Engineer: How does a nanobody grip a surface where acidic and basic side chains sit among exposed hydrophobic ones? The target is human Toll-like receptor 5 (TLR5).

Target sequence: YKYDAYLCFSSKDFTWVQNALLKHLDTQYSDQNRFNLCFEERDFVPGENRIANIQDAIWNSRKIVCLVSRHFLRDGWCLEAFSYAQGRCLSDLNSALIMVVVGSLSQYQLMKHQSIRGFVQKQQYLRWPEDLQDVGWFLHKLSQQI

Starting nanobody: EVQLVESGGGLVQPGGSLRLSCAASGFTFSDYAMGWFRQAPGQEREFVALISWSGGSTDYSDSAKGRFTISRDNAKNTVYLQMNSLKPEDTGVYFCAAVEYIYLSPSEYDYWGQGTQVTVSS

In silico complex, binder last:
């Protein structure tokens, strides 16, 4: 694989993703970091079809991390990417797709979205912590799943 | 339009107390974590206190621990900072800020108030 993980998130979340995840996980942000990550704002080819870039990122990445926020759920491209990534995970285990819930989203709110409903019903997701002191532990746990 | 309006600042003697309030409008207050930051002249804005969207989790800077208490009332769309045992080094402009996801960096905060002046001097 070209990338350890493709990070799929709404562009409205980019500043948070950069400061909370990329600065701690991505090798291009620091040589002390562990992963070669892919994300749209840096790694997509300008002028190419957006769906082609998403598909290439999914197939060229060992893992797909979907950062499911309120903004993600309002973005048709993000939901399509989630569904496409599930199609790549044709095995029973779905081990390539990692779902991370971000923000004050209840299970009831998540269940409204057919694209993610299977993961939500099985509680197959991580949740970004509400307590700042748990962020370090969360980043360690996410790193173990990648 | 999103607005965060701080109040309750003023001049106070060392050892005194102040209660800051921040009234929020234009967004769903209960979906946001709320923070207080302060800025002394010639210095960068520094973290003071943070409260999660539910109020279930709080965090404080080392200088604020034990003296300051952050709280919120989601029914009134308001966050508070109770400041006790005030010191001259607490002097500065205090800003209320809102963010959807917990983090300390000011660059992460989506919305900011205009600030309220707190001066601690005899």
């Amino acid at each position: 694989y070209k990338y350890d993980a493709y990070l799929c998130f709404s562009s409205k979340d980019f500043t948070w993703v950069q400061n909370a995840l990329l600065k701690h996980l991505d090798t291009q942000y620091s040589d002390q970091n562990r992963f070669n990550l892919c994300f749209e704002e840096r790694d997509f080819v300008p002028g190419e079809n957006r769906i082609a870039n998403i598909q290439d990122a999914i197939w060229n990445s060992r893992k797909i991390v979907c950062l499911v926020s309120r903004h993600f759920l309002r973005d048709g491209w993000c939901l399509e990417a989630f569904s496409y990534a599930q199609g790549r995970c044709l095995s029973d285990l779905n081990s390539a797709l990692i779902m991370v819930v971000v923000g004050s989203l209840s299970q009831y709110q998540l269940m409204k979205h057919q694209s993610i409903r299977g993961f939500v019903q099985k509680q197959q997701y991580l949740r970004w912590p509400e307590d700042l002191q748990d962020v370090g532990w969360f980043l360690h746990k996410l790193s173990q799943q990648i | 339009e999103v607005q965060l309006v701080e109040s309750g600042g003023g001049l106070v003697q060392p050892g005194g107390s102040l209660r800051l309030s921040c009234a929020a409008s234009g967004f769903t207050f209960s979906d946001y974590a709320m923070g207080w930051f302060r800025q002394a002249p010639g210095q960068e804005r520094e973290f003071v206190a943070l409260i999660s969207w539910s109020g279930g989790s709080t965090d404080y800077s080392d200088s604020a621990k034990g003296r300051f208490t952050i709280s919120r009332d989601n029914a009134k769309n308001t966050v508070y900072l109770q400041m006790n045992s005030l010191k001259p080094e607490d002097t500065g402009v205090y800003f209320c800020a809102a963010v959807e996801y917990i983090y300390l960096s000011p660059s992460e905060y989506d919305y900011w108030g205009q600030g309220t002046q707190v001066t601690v001097s005899s």

Analyst: It has to match charge and shape together. Every structure and binding effect here is a computed prediction, not a measurement. Numbering runs sequentially along each chain, and residues are the binder's unless marked as the target's.

Engineer: Does E100→W with E108→R, in CDR3, give better affinity?

Analyst: No, predicted affinity is far poorer, so the start remains the working design. E100 pairs with target R70 and hydrogen-bonds to target H71, while E108 bonds to target N19. The candidate cannot be placed reliably, and neither mutation can be singled out.

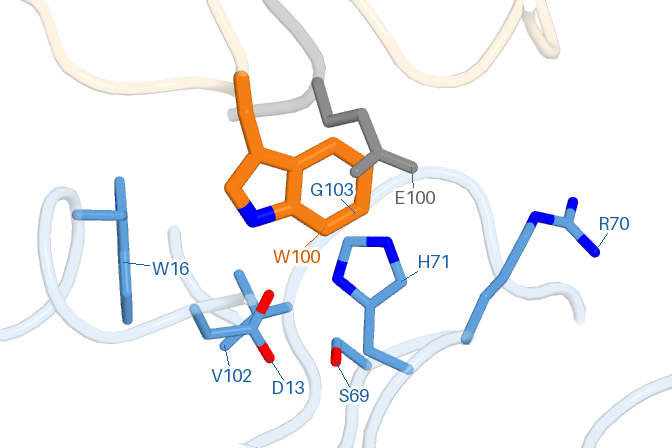
E100→W near target R70 and H71, with the old side chain gray, the new orange and target residues blue. Each close-up shows one of several predicted models, with close polar atoms joined by dashes; some don't hold up in repeat predictions, and the text doesn't count them.

Engineer: Assume L104→T and E108→D are introduced. Is binding predicted to drop?

Analyst: No, it's predicted to rise slightly, and both are kept. The smaller side chains preserve the packing on target L132 and the bond to target N19, respectively. A new backbone hydrogen bond between D31 and target S104 may help.

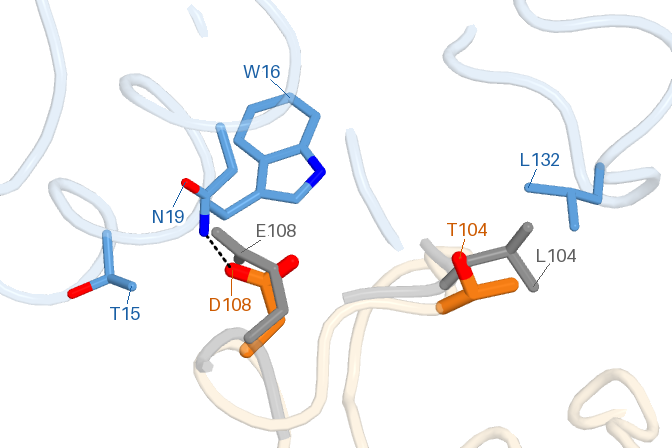
L104→T and E108→D near target N19 and L132.

Engineer: Could T104→P, S105→T, P106→S and D108→E boost binding?

Analyst: Yes, a slight boost is predicted, and all four carry forward. The new residues at most graze the target. Y103 gains packing on target W16, but several hydrogen bonds disappear, so the contacts don't readily explain the gain.

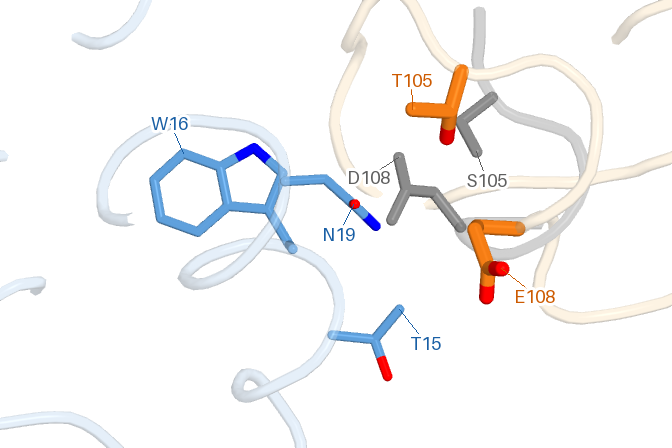
D108→E and S105→T near target T15, W16 and N19.

Engineer: After D31→Q, S52→K and Y103→I, does it bind more or less avidly?

Analyst: Far less avidly, by prediction, with no dependable pose. The candidate replaces D31's salt bridge partner charge for target R70, the hydroxyl bonding to target E130, and the ring against target W16 and N19. Any of these losses could matter.

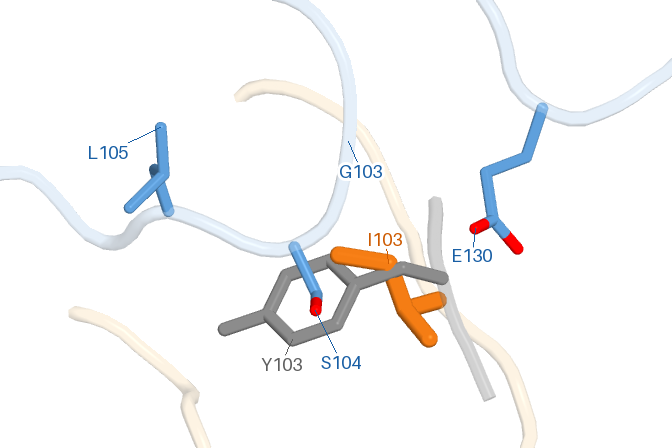
Y103→I with target G103, S104 and E130, the old binder overlaid on the new pose.

Engineer: Are P104→D, T105→S, S107→E and E108→T bad news for binding?

Analyst: No, modelled binding rises, making this the working design. D104 rests against target L132, E107 forms a salt bridge with target K23, and T108 fits against target W16 and N19. Closer packing and the charge pair may both contribute.

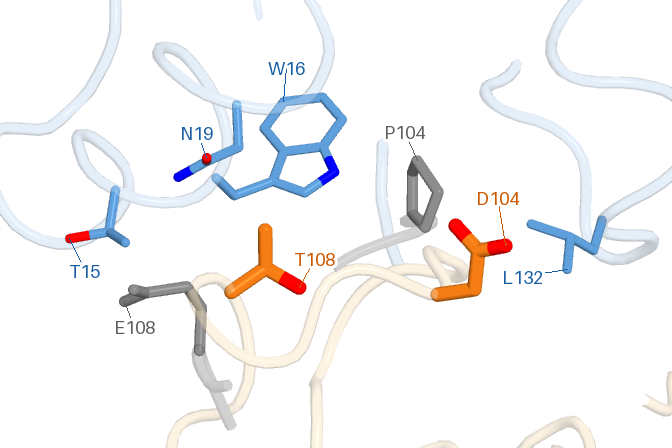
E108→T and P104→D near target W16, N19 and L132.

Engineer: Do S105→E and E107→G bring about stronger binding?

Analyst: No, predicted binding roughly matches the working design, which stays. Glycine gives up the bridge to target K23, and E105 only brushes target L132. That bridge seems dispensable, or is offset by Y103's new contacts with target W16 and N19.

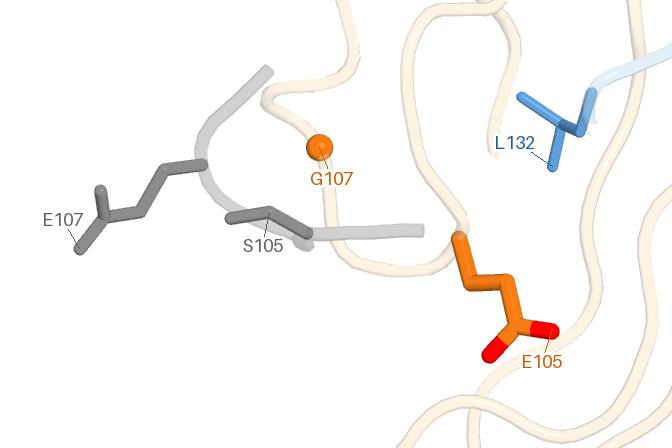
S105→E and E107→G with target L132, the old binder overlaid on the new pose.

Engineer: Does Y103→L with E107→G improve affinity?

Analyst: No, computed affinity is poorer. Leucine lies against target W16 and A20 but loses tyrosine's hydrogen bonds to target H24 and the target N19 backbone. Since the previous candidate tolerates G107, losing tyrosine is the likelier cause.

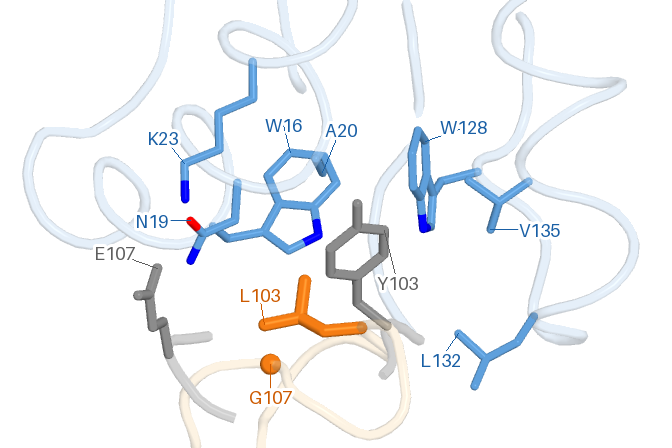
Y103→L and E107→G near target W16, N19, A20 and K23.

Engineer: Suppose E100→N and T108→Q go in. Is binding predicted to drop?

Analyst: Yes, it's predicted to drop sharply, leaving the pose uncertain. Neutral asparagine cannot form the salt bridge to target R70, though disturbing T108's fit against target W16 and N19 may also count.

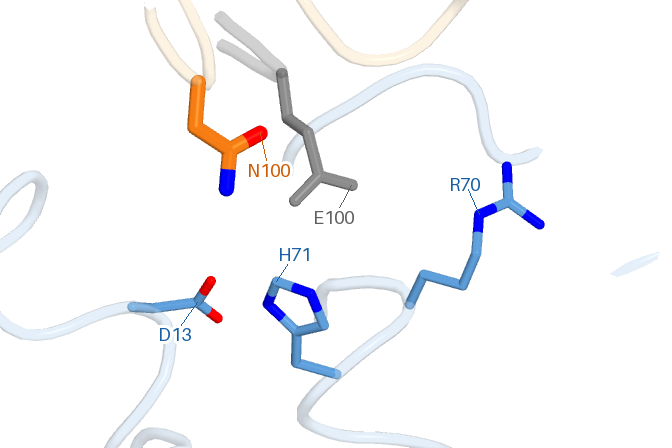
E100→N near target D13, R70 and H71.

Engineer: Could S105→L with E107→G strengthen the grip?

Analyst: Yes, slightly in the prediction, and both are adopted. The bridge to target K23 goes, but L105 settles against target L132. Only position 105 differs from the candidate with E105, suggesting leucine suits this hydrophobic neighbour better than glutamate does.

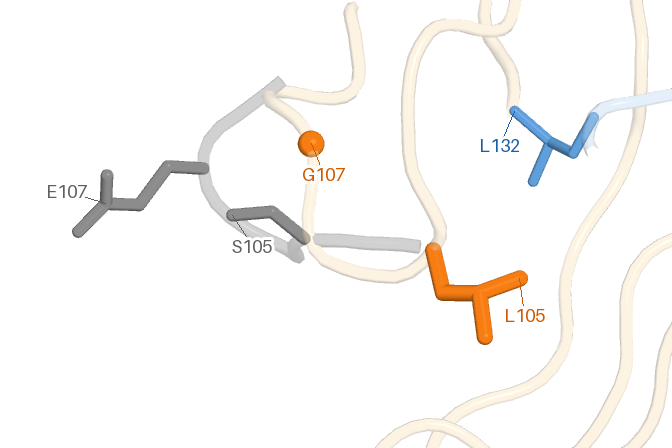
S105→L and E107→G with target L132, the old binder overlaid on the new pose.

Engineer: After E100→S and L105→S, is binding tighter or looser?

Analyst: Far looser, as modelled. S100 loses the links to target R70 and H71, and S105 only skims target L132. Tryptophan, asparagine and serine at 100 all accompany large losses, which points to the acid, although none appears alone.

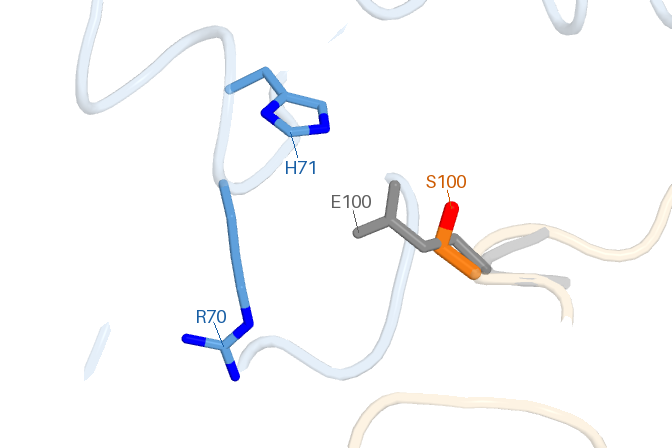
E100→S near target R70 and H71.

Engineer: Frankly, is A98→R with L105→S bad news?

Analyst: Yes, predicted binding suffers badly. Neither residue at 98 holds a target contact, but packing on target L132 fades and Y101 loses its hydrogen bond to target D13. Bulky arginine may distort CDR3 from its base.

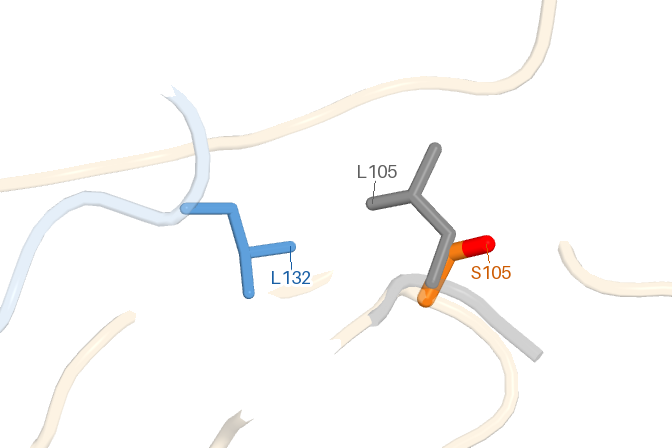
L105→S beside target L132.

Engineer: Does L105→S with Y109→F produce stronger binding?

Analyst: No, modelled binding probably weakens. Position 109 has no lasting target contact either way, yet E100's bridge to target R70 disappears, along with L105's packing. The missing hydroxyl might support the loop, but that is tentative.

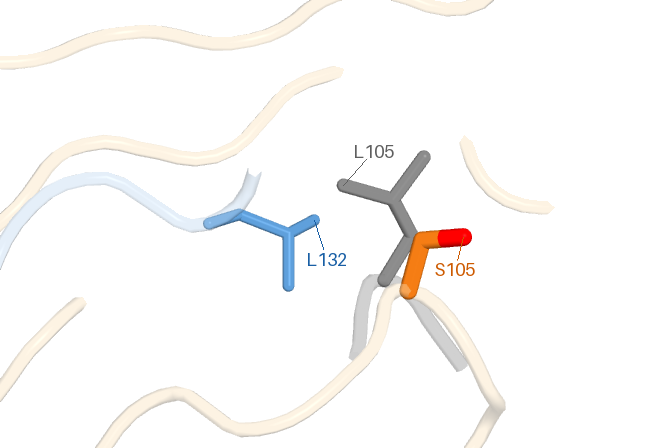
L105→S beside target L132.

Engineer: Does S57→R in CDR2, with L105→S, give better affinity?

Analyst: No, predicted affinity falls. S57 sits against target D131, and arginine makes a salt bridge there, but L105's packing and S54's backbone bond to target E130 go. An exposed charge pair may not repay those losses.

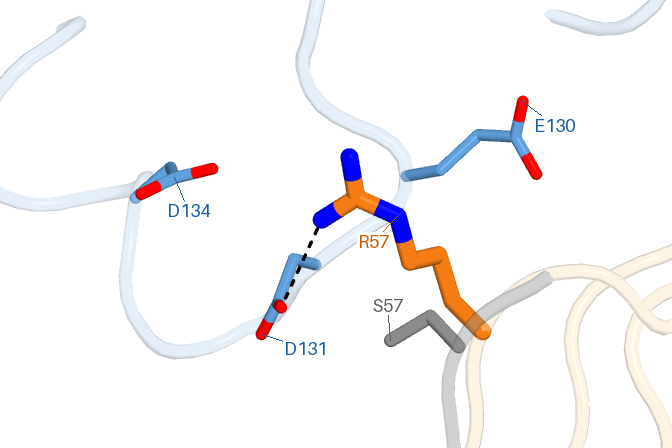
S57→R near target E130, D131 and D134.

Engineer: Assume L105→S comes with T108→Y. Is a drop expected?

Analyst: No, binding is expected to rise, and this becomes the working design. Tyrosine's ring lies against target T15, which threonine only grazes, and E100 and Y101 regain packing on target H71 and D13. The larger side chain plausibly helps, and L105→S alone seems unlikely to explain the preceding losses.

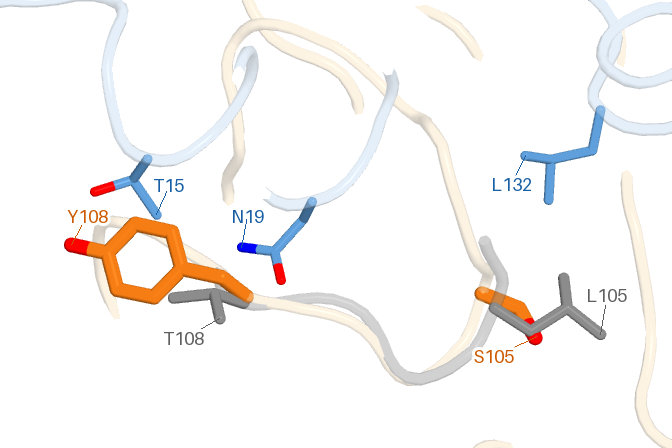
T108→Y and L105→S near target T15, N19 and L132.

Engineer: Could Y101→W with Y108→T boost binding?

Analyst: No, a large reduction is predicted. Tryptophan still meets target W16 and V102 but loses tyrosine's hydrogen bond to target D13. It may fit this partly polar spot poorly, though Y108's packing is lost too.

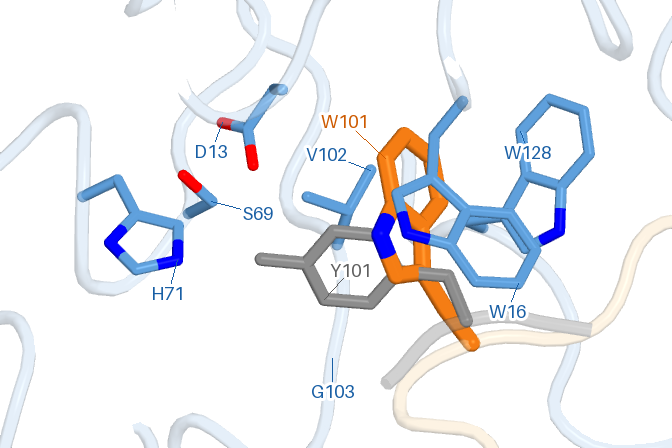
Y101→W near target D13, W16, V102 and W128.

Engineer: After W53→R and Y108→T, does it bind more or less avidly?

Analyst: Much less avidly, by prediction. W53 lies across target S104 and E130. Arginine keeps those contacts, adding a salt bridge to target E130 and a bond to the target G103 backbone, but contacts elsewhere loosen. A flexible chain may substitute poorly for a broad ring, although losing Y108 could share the blame.

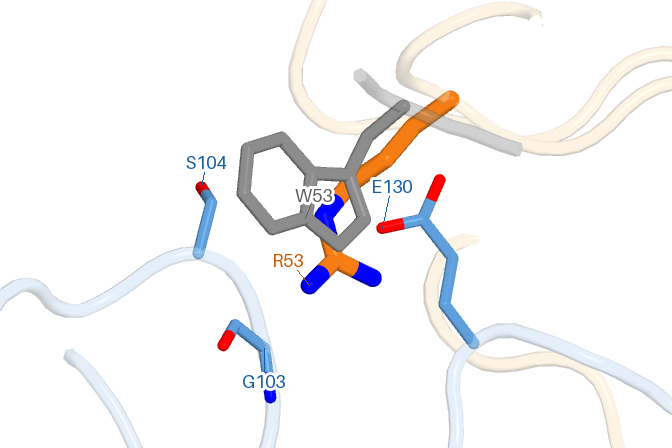
W53→R near target G103, S104 and E130.

Engineer: Are S30→E, A33→Y, S105→A, S106→T and Y108→E bad news?

Analyst: No, computed binding rises slightly, and all are kept. In CDR1, where A33 has no steady contact, Y33 hydrogen-bonds to the backbone of target P129 and E130. That may outweigh lost contacts with target T15 and H71. The other new residues touch little or nothing, but no mutation is isolated.

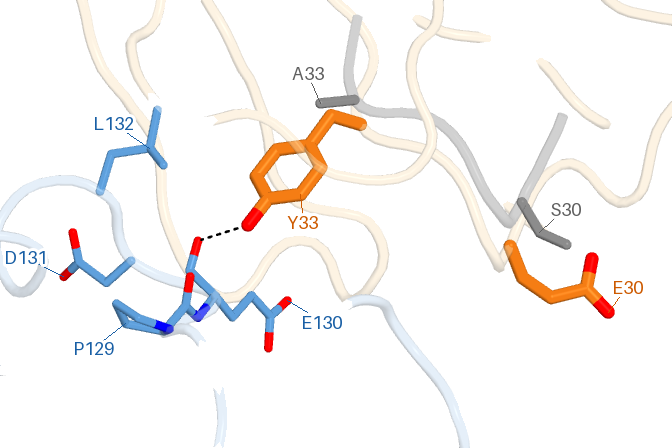
A33→Y and S30→E with target P129, E130, D131 and L132.

Engineer: Which design comes out best overall?

Analyst: That last candidate, with a confidently modelled interface and far better predicted binding than the start: EVQLVESGGGLVQPGGSLRLSCAASGFTFEDYYMGWFRQAPGQEREFVALISWSGGSTDYSDSAKGRFTISRDNAKNTVYLQMNSLKPEDTGVYFCAAVEYIYDATGEYDYWGQGTQVTVSS

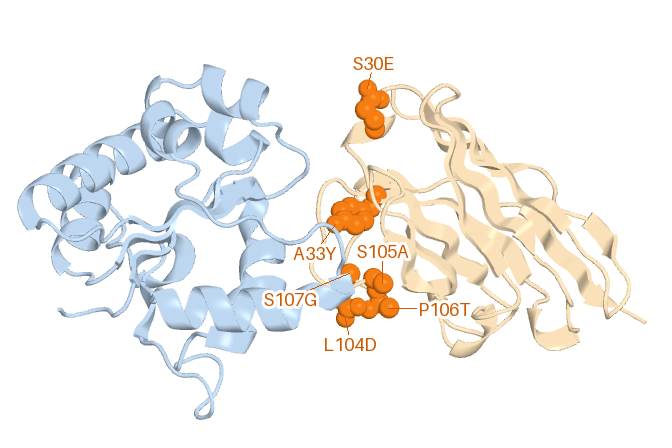
The final complex, with the target pale blue, the binder pale orange and side chains that differ from the start as orange spheres.

Engineer: What does this target want from a binder?

Analyst: The predictions favor acids at 31 and 100 facing target R70. Around target E130 and D131, they favor small hydrogen-bonding serines at 52, 54 and 57, tryptophan at 53 and possibly tyrosine at 33. In CDR3, tyrosine suits 101, against target D13 and W16, and 103, against target N19 and A20, while hydrophobic L50 and I102 cover target L132. Positions 104 to 108 tolerate more variety.

The predictions argue against removing the acid at 100, replacing the rings at 53, 101 or 103, or putting arginine at 98. They also disfavor arginine at 53 or 57, even where it gains a salt bridge.